Sequential mutation of a nanobody directed at (Ni-Fe)-hydrogenase maturation protease

Target, (Ni-Fe)-hydrogenase maturation protease: MSAQQPRILVAGIGNIFLGDDAFGVEVARRLADRRLPESVRVTDFGIRGFDLAYALLDDYDASILIDAVQRGGEPGTLYVIEPDGEEPSDPAAATVETHNLHPEKVLSLVRALGGRPRHVSIVGCEPATFGPDENGWMGLSAPVAAAVGEAVSLVEIFIQKLHNTESPAANEEKTPTSRTGRSTP
Starting nanobody: QVQLVESGGGLVQAGGSLRLSCAASGNILRIYAAGWYRQTPGSQRELVATIYSSGGGNAGNTNYVDSVKGRFTISGDNAKNTVYLQMSSLKPEDTAVYYCNLLARLYGSREPGDYWGQGTQVTVSS

Folding the sequences together gives this model.
Amino acid sequence: MSAQQPRILVAGIGNIFLGDDAFGVEVARRLADRRLPESVRVTDFGIRGFDLAYALLDDYDASILIDAVQRGGEPGTLYVIEPDGEEPSDPAAATVETHNLHPEKVLSLVRALGGRPRHVSIVGCEPATFGPDENGWMGLSAPVAAAVGEAVSLVEIFIQKLHNTESPAANEEKTPTSRTGRSTP
Amino acid sequence: QVQLVESGGGLVQAGGSLRLSCAASGNILRIYAAGWYRQTPGSQRELVATIYSSGGGNAGNTNYVDSVKGRFTISGDNAKNTVYLQMSSLKPEDTAVYYCNLLARLYGSREPGDYWGQGTQVTVSS
């Protein structure tokens, strides 16, 4: 009966004064200029971890967090990660090599507040640099900047996939996105 | 172009097991995520399981629809560009066409692509 689309939060995370830590904020900025379904909320949270935690207490069907993530790949490499709900067992690894807002810590805070956000994913990018430490640094490194467009497309594909689970059956088996060979926003 | 070749479907008695395989052919640069979906006639396609890239060589994170948790296991073999769905304790309600899905980037492409297999029938008799 209802044709309700899933409510999706897309959250940009990062400190724009720490070089590649601005990746998530830049991806969110670009997504905000796109034609997205009204059920999709794109928000730049920056380093405001409490604001993100309270947003995650809302009843979204899915949340996509966009962040710089160090995983040992080449700079600019994109990852799709589902964060574990467990507390980090190595808190020393959450040092200065990461930004001030850790998605895992925000999710722990959400759980401490009684929330259970559904289907949380991280679209992460391997940073090259967080910039010099003197008065901060604005701007993405070349490999991370080159990855922004790919990340935008990746998030849009995730949104389309989440919404396609509500499509009518056989007539939309043709999956218009796959048939046309395009997934342009 | 990528082609997804699914195998391992068929007829099985309730309580039985099947292992679905999906081999991706093509010049795949990176797989971001892989999944299995299922669909019955007249119904919406349902996500069954997803495995996400973990980077750095770690096993990927997985997610399952509640109705299959504890019974189905998704896994991947990056060296073979193959994703598997191990299905155990099968029920008649699991009867469906199962579709493999890859979210990947191919060599020579600047964009991620969303690729689907042709589907394989799984029929669970009571």

Residues were numbered sequentially along each chain as shown, not by an antibody scheme. Structures and changes in binding alike were computed by a structure prediction model; nothing was measured at the bench.

The target site combined a strand (Thr77 to Ile81), a helical stretch (Gly149 to Asn164) and nearby loops. It offered a nonpolar surface, including Leu78, Val80, Leu154, Ile157 and Phe158, bordered by charged Glu82, Glu150 and Lys161. In the starting model, binder Tyr32 (CDR1) and Tyr52 (CDR2) covered the strand. In CDR3, Leu103 and Pro112 lay against the helix, while Arg105 paired with target Glu150 and Asp114 with target Lys161. Each mutant below was compared with the template, meaning the best design up to that point.

Mutant 1. Tyr52→Phe/Leu103→Val altered CDR2 and CDR3. Tyr52 had packed on target Val80 and Glu82, and Leu103 on Leu154, Ile157 and Phe158. Introducing the pair was predicted to give tighter binding, and the mutant became the template. Phe52 kept its contacts and added Ile81; Val103 exchanged Leu154 for Lys161. The binder shifted slightly, bringing Ala33 onto Phe158. Losing the tyrosine hydroxyl probably suited the nonpolar strand, though the two mutations were not separated.

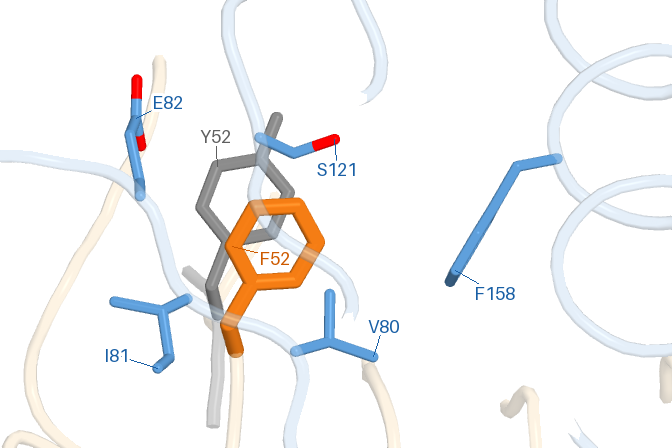
Close-up of Tyr52→Phe, with the old side chain in gray, the new one in orange and target residues, including Val80, Ile81 and Glu82, in blue. The close-ups each come from a single predicted structure, whose polar contacts are dashed; the description keeps to bonds found in a majority of the models.

Mutant 2. Asn58→Tyr/Tyr107→Arg followed, in CDR2 and CDR3. Asn58 had packed on target Arg71, whereas Tyr107 had made no lasting contact. For this pair on the binder, predicted binding was up versus the template, and both mutations were carried forward. Neither new side chain held a steady contact with the target, and the binder's placement moved somewhat. The contacts therefore did not explain the gain.

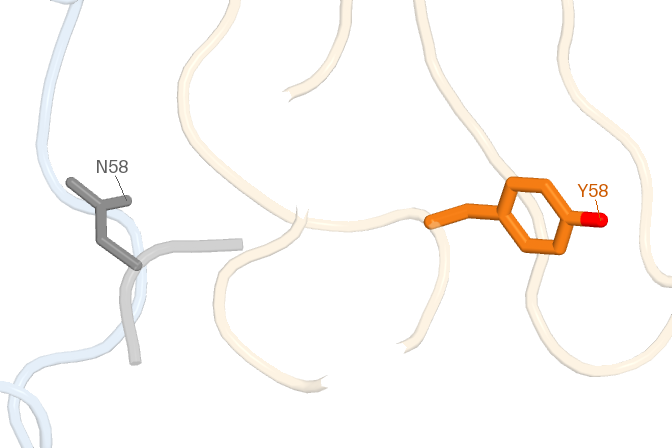
Close-up of Asn58→Tyr, with the old binder laid onto the new pose; no target residue is close enough to be drawn.

Mutant 3. Phe52→Tyr/Pro112→Tyr restored the original CDR2 residue and changed CDR3. Phe52 had packed on target Val80 and Glu82, and Pro112 on Glu150, Ser153, Leu154 and Ile157. Checked in silico, the pair looked like a severe binder downgrade, and the template was retained. The model gave no reliable placement, so no new contacts could be assigned. Bulky tyrosine may have fitted poorly where compact proline had lain against the helix.

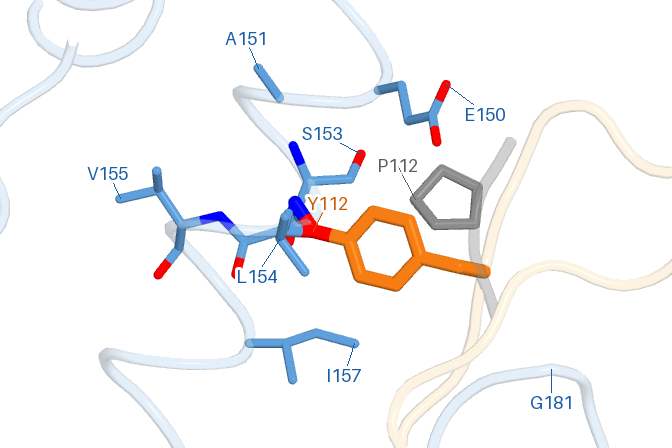
Close-up of Pro112→Tyr, with target residues including Glu150, Ser153, Leu154 and Ile157.

Mutant 4. Gly113→Asn/Asp114→Ile changed neighboring CDR3 residues. Gly113 had only grazed target Ile157; Asp114 had packed on Ile157 and Lys161 and formed a salt bridge with the lysine. The predicted effect on target engagement was a large reduction relative to the template, which stood. The modelled interface was too uncertain to read. Isoleucine carries no charge to pair with Lys161, a likely contributor to the loss.

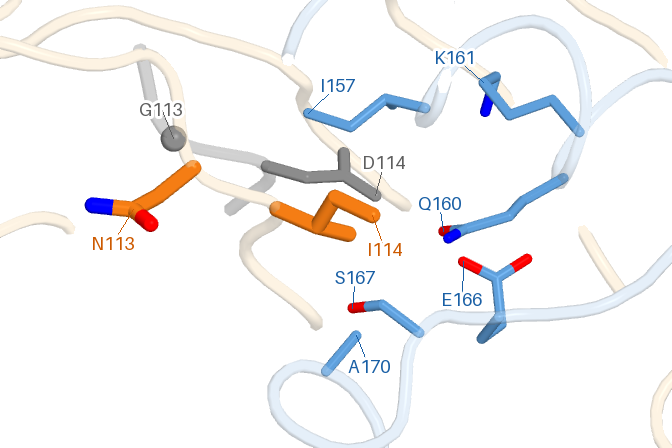
Close-up of Asp114→Ile and Gly113→Asn, with target residues including Ile157, Lys161 and Glu166.

Mutant 5. Phe52→Ile/Ser54→Gly altered two CDR2 positions. Phe52 had packed on target Val80 and Glu82, while Ser54 had made only marginal contact with Arg71 and Tyr79. What the pair produced, where the target was concerned, was predicted tighter binding, and it became the template. Ile52 packed on Val80, Ile81 and Glu82; Gly54 remained marginal. After a small shift, framework Val65 also reached Pro168. Branched, nonpolar isoleucine plausibly matched the aliphatic strand residues, but the share owed to Gly54 was unresolved.

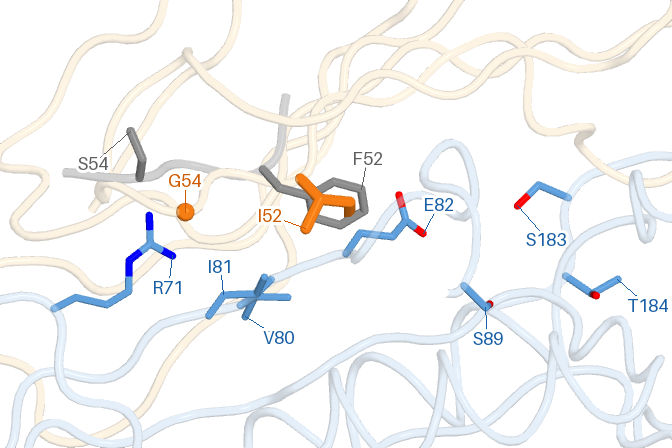
Close-up of Phe52→Ile and Ser54→Gly, with target residues including Arg71, Val80, Ile81 and Glu82.

Mutant 6. Arg105→Thr/Pro112→Val changed two CDR3 contacts with the helix. Arg105 had packed on target Glu150 and formed a salt bridge with it; Pro112 had packed on Glu150, Ser153, Leu154 and Ile157. With both mutations in place, the template was expected to remain the better binder, by a plain margin. Thr105 kept a hydrogen bond to Glu150 but not the salt bridge, and Val112 touched the same four residues. In the shifted pose, Arg30 lost its contacts with Thr77, Leu78 and Tyr79. The missing charge pair probably mattered.

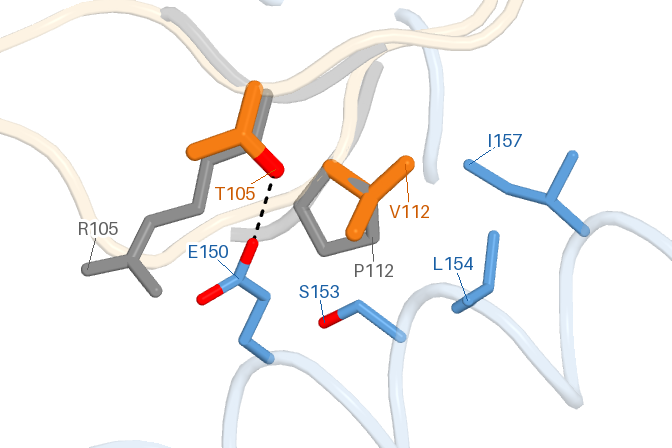
Close-up of Pro112→Val and Arg105→Thr, with the old binder laid onto the new pose and target residues Glu150, Ser153, Leu154 and Ile157.

Mutant 7. Gly113→Ser/Asp114→Glu returned to the adjacent CDR3 pair. Gly113 had skimmed target Ile157; Asp114 had packed on Ile157 and Lys161 and bridged the lysine. Introducing both was predicted to give much looser binding, so the template was kept. Glu114 preserved the salt bridge but lost Ile157, and Ser113 still only skimmed that residue. Arg30 left Thr77 and Tyr79, and Asn63 lost its hydrogen bond to Glu82. The longer acid may have fitted this spot less well, even with its charge unchanged.

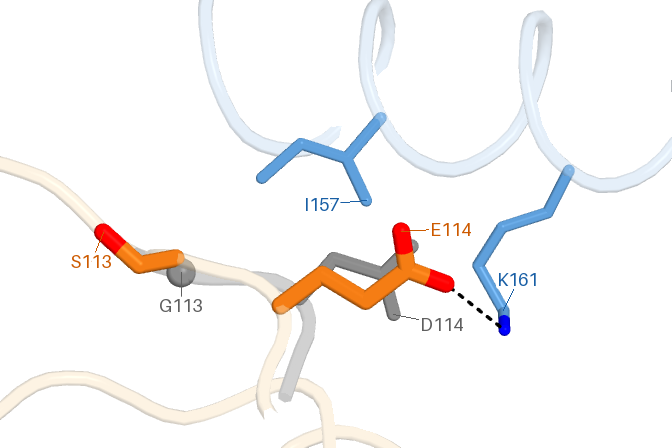
Close-up of Asp114→Glu and Gly113→Ser, with target residues Ile157 and Lys161.

Mutant 8. Gly54→Ala/Asn101→Gly combined CDR2 and CDR3 mutations. Gly54 had made slight contact with target Arg71, Tyr79 and Val80, while Asn101 had hydrogen-bonded to Lys161. On the binder, this pair left predicted binding far down versus the template, which was retained. No dependable pose emerged. Glycine has no side chain with which to replace the asparagine's hydrogen bond, a plausible part of the loss.

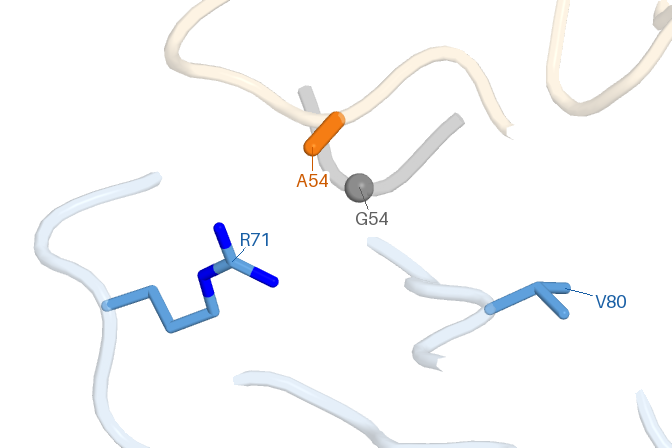
Close-up of Gly54→Ala, with the variant laid onto the earlier design's pose and target residues Arg71 and Val80.

Mutant 9. Ser53→Val/Asn101→Lys again joined CDR2 to CDR3. Ser53 had just met target Val80, and Asn101 had hydrogen-bonded to Lys161. Checked in silico, the pair looked like a large binder downgrade, leaving the template in place. The model could not place the interface with confidence. Lysine at 101 would have put a positive charge near the target's own Lys161, so repulsion was a reasonable suspicion.

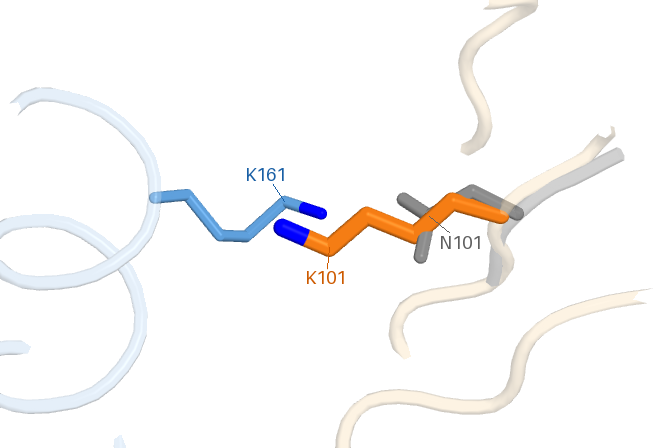
Close-up of Asn101→Lys, with the variant laid onto the earlier design's pose and target residue Lys161.

Mutant 10. Ser53→Val/Val103→Glu kept the same CDR2 mutation with a different CDR3 partner. Ser53 had lightly met target Val80; Val103 had packed on Ile157, Phe158 and Lys161. The predicted effect on target engagement was again a large reduction relative to the template, which remained. The binder adopted a different pose, in which Val53 lightly met Val80 and Leu154, while Glu103 packed on Ile157 and formed a salt bridge with Lys161. That bridge apparently did not repay the cost of placing an acid at a largely nonpolar contact.

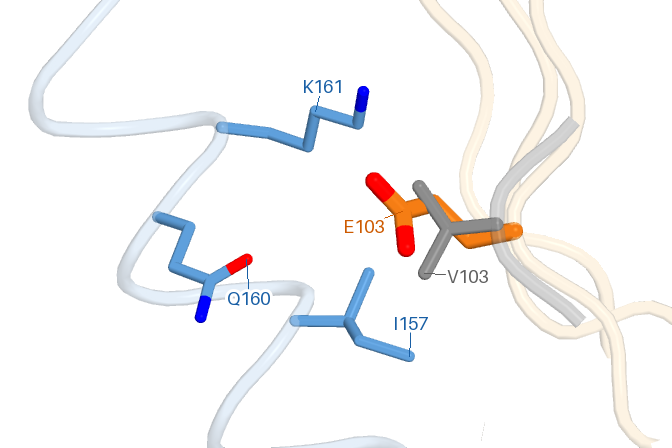
Close-up of Val103→Glu, with the old binder laid onto the new pose and target residues Ile157, Gln160 and Lys161.

Mutant 11. Tyr32→Leu/Arg105→Gln altered CDR1 and CDR3. Tyr32 had packed on target Leu78, Val80 and Leu154 and hydrogen-bonded to Glu150, the residue that Arg105 also held through a salt bridge. What the pair produced, where the target was concerned, was predicted to be far weaker binding, and the template stood. No trustworthy pose was obtained. Leucine cannot form the tyrosine's side-chain hydrogen bond and glutamine carries no charge, so the hold on Glu150 was probably weakened twice.

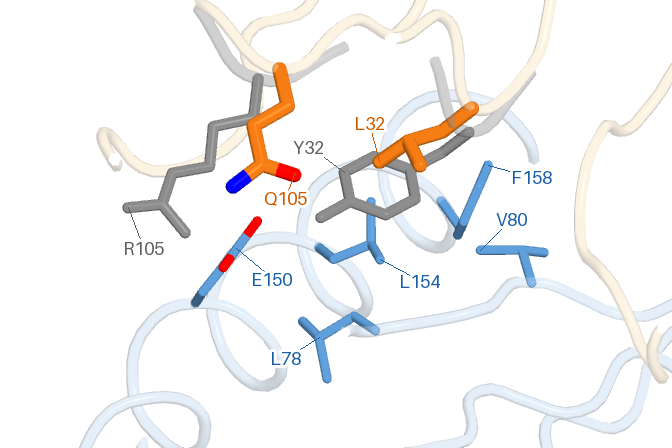
Close-up of Tyr32→Leu and Arg105→Gln, with the variant laid onto the earlier design's pose and target residues including Leu78, Val80, Glu150 and Leu154.

Mutant 12. Asn101→Ser/Asp114→Gly changed two CDR3 residues that met target Lys161: Asn101 by a hydrogen bond, Asp114 by packing and a salt bridge. Asp114 had also packed on Ile157. With both mutations in place, the template was expected to remain by far the better binder. The new interface could not be modelled reliably. Glycine removed the acidic partner of Lys161, which probably contributed, although serine's share could not be separated.

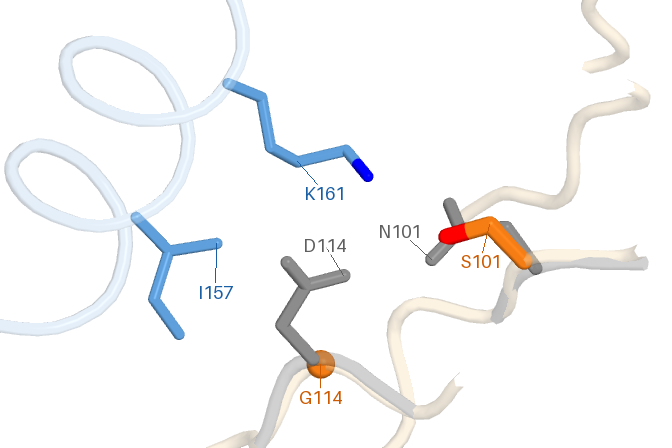
Close-up of Asp114→Gly and Asn101→Ser, with the variant laid onto the earlier design's pose and target residues Ile157 and Lys161.

Mutant 13. Arg110→Tyr/Glu111→Thr affected adjacent CDR3 residues. Arg110 had only brushed target Glu150, while Glu111 had hydrogen-bonded to Ser153. Introducing the pair was predicted to give much looser binding, and the template was unchanged. Tyr110 still only brushed Glu150; Thr111 packed on Ser153 without the hydrogen bond. The pose shifted, and Arg30 lost Thr77, Leu78 and Tyr79. The shorter threonine may have been unable to replace glutamate's polar contact.

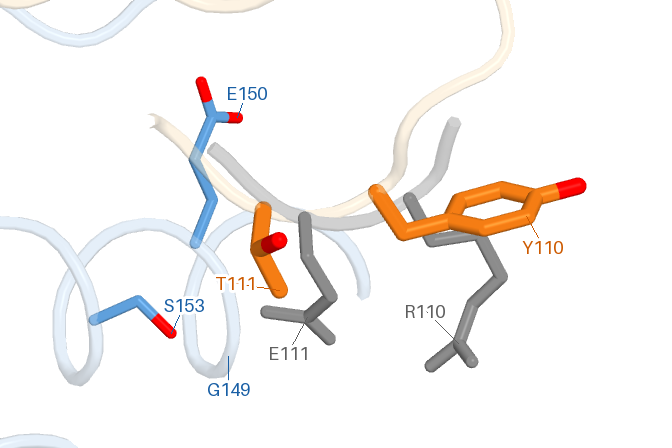
Close-up of Glu111→Thr and Arg110→Tyr, with target residues Gly149, Glu150 and Ser153.

Mutant 14. Ala33→Glu/Ile52→Phe altered CDR1 and CDR2. Ala33 had packed on target Phe158, and Ile52 on Val80, Ile81 and Glu82. On the binder, this pair left predicted binding plainly down versus the template, which was kept. Glu33 stayed on Phe158 and gained a salt bridge with Lys161; Phe52 lost Ile81. Gln44 newly packed on Glu166 and the Gly54 backbone hydrogen-bonded to Arg71, but Arg30 lost its strand contacts. Because Asp114 already paired with Lys161, a second acid there may have added little.

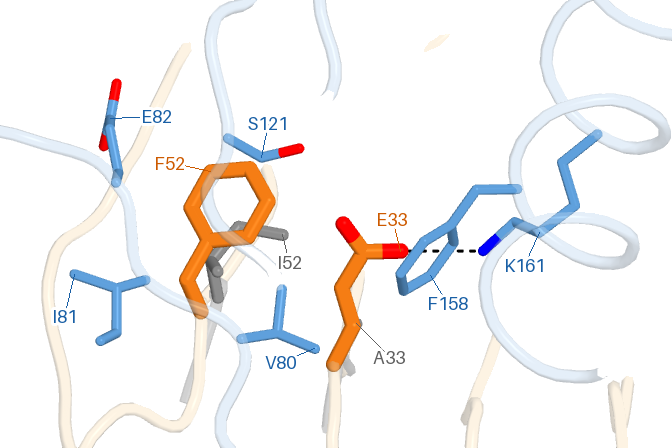
Close-up of Ile52→Phe and Ala33→Glu, with target residues including Val80, Ile81, Phe158 and Lys161.

Mutant 15. Arg30→Ser/Ile52→Pro changed CDR1 and CDR2. Arg30 had packed on target Thr77 and Tyr79, its side chain hydrogen-bonding to the backbone of Leu78; Ile52 had packed on Val80, Ile81 and Glu82. Checked in silico, the pair looked like a large binder downgrade, and the template survived. Ser30 made no steady contact, Pro52 kept only Glu82, and Val65 lost Pro168 as the pose shifted. Both replacements were smaller, which probably left the strand less well covered.

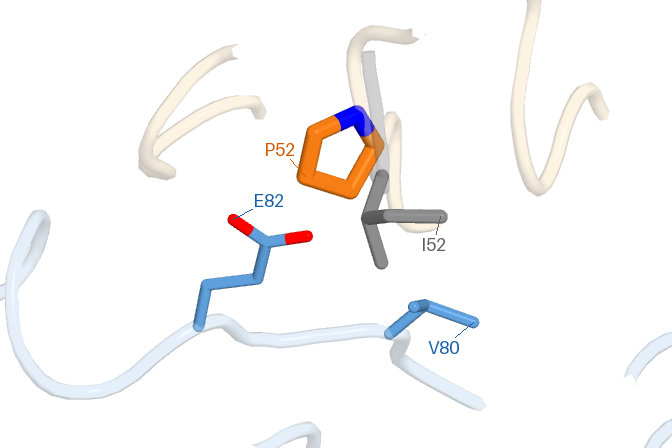
Close-up of Ile52→Pro, with the old binder laid onto the new pose and target residues Val80 and Glu82.

The best design overall was therefore mutant 5, which carried Tyr52→Ile, Ser54→Gly, Asn58→Tyr, Leu103→Val and Tyr107→Arg relative to the starting nanobody. It was predicted to bind far better than that start, with a confidently modelled interface.

Final nanobody: QVQLVESGGGLVQAGGSLRLSCAASGNILRIYAAGWYRQTPGSQRELVATIISGGGGYAGNTNYVDSVKGRFTISGDNAKNTVYLQMSSLKPEDTAVYYCNLVARLRGSREPGDYWGQGTQVTVSS

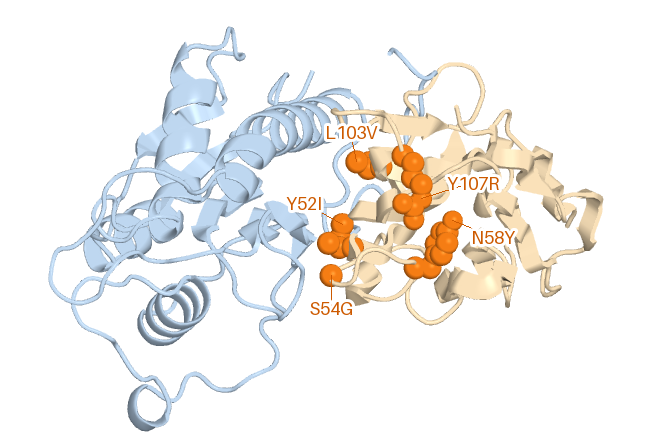
The whole final complex, with the target in pale blue, the binder in pale orange and the side chains that differ from the start shown as orange spheres.

Taken together, the predictions favored a nonpolar, aliphatic residue at binder position 52, against target Val80 and Ile81: isoleucine ranked above phenylalanine in both directions, and proline fared badly. At 103, valine was favored over leucine, and glutamate was poorly tolerated. Beside target Lys161, they favored keeping Asp114 and Asn101; even glutamate at 114 accompanied a large loss. Opposite Glu150, they favored Arg105 for its charge and Tyr32 for its combined packing and hydrogen bond. Pro112 was best left compact, and Glu111 kept for its contact with Ser153. Arg30 appeared to anchor the strand, since its contacts vanished in several weaker mutants. Glycine was favored at 54, while the benefit of Tyr58 and Arg107 remained unexplained. What the predictions advised against was added positive charge near Lys161, acid at position 103, and bulk at position 112. Because every mutant carried two mutations, each of these single-position lessons remains provisional.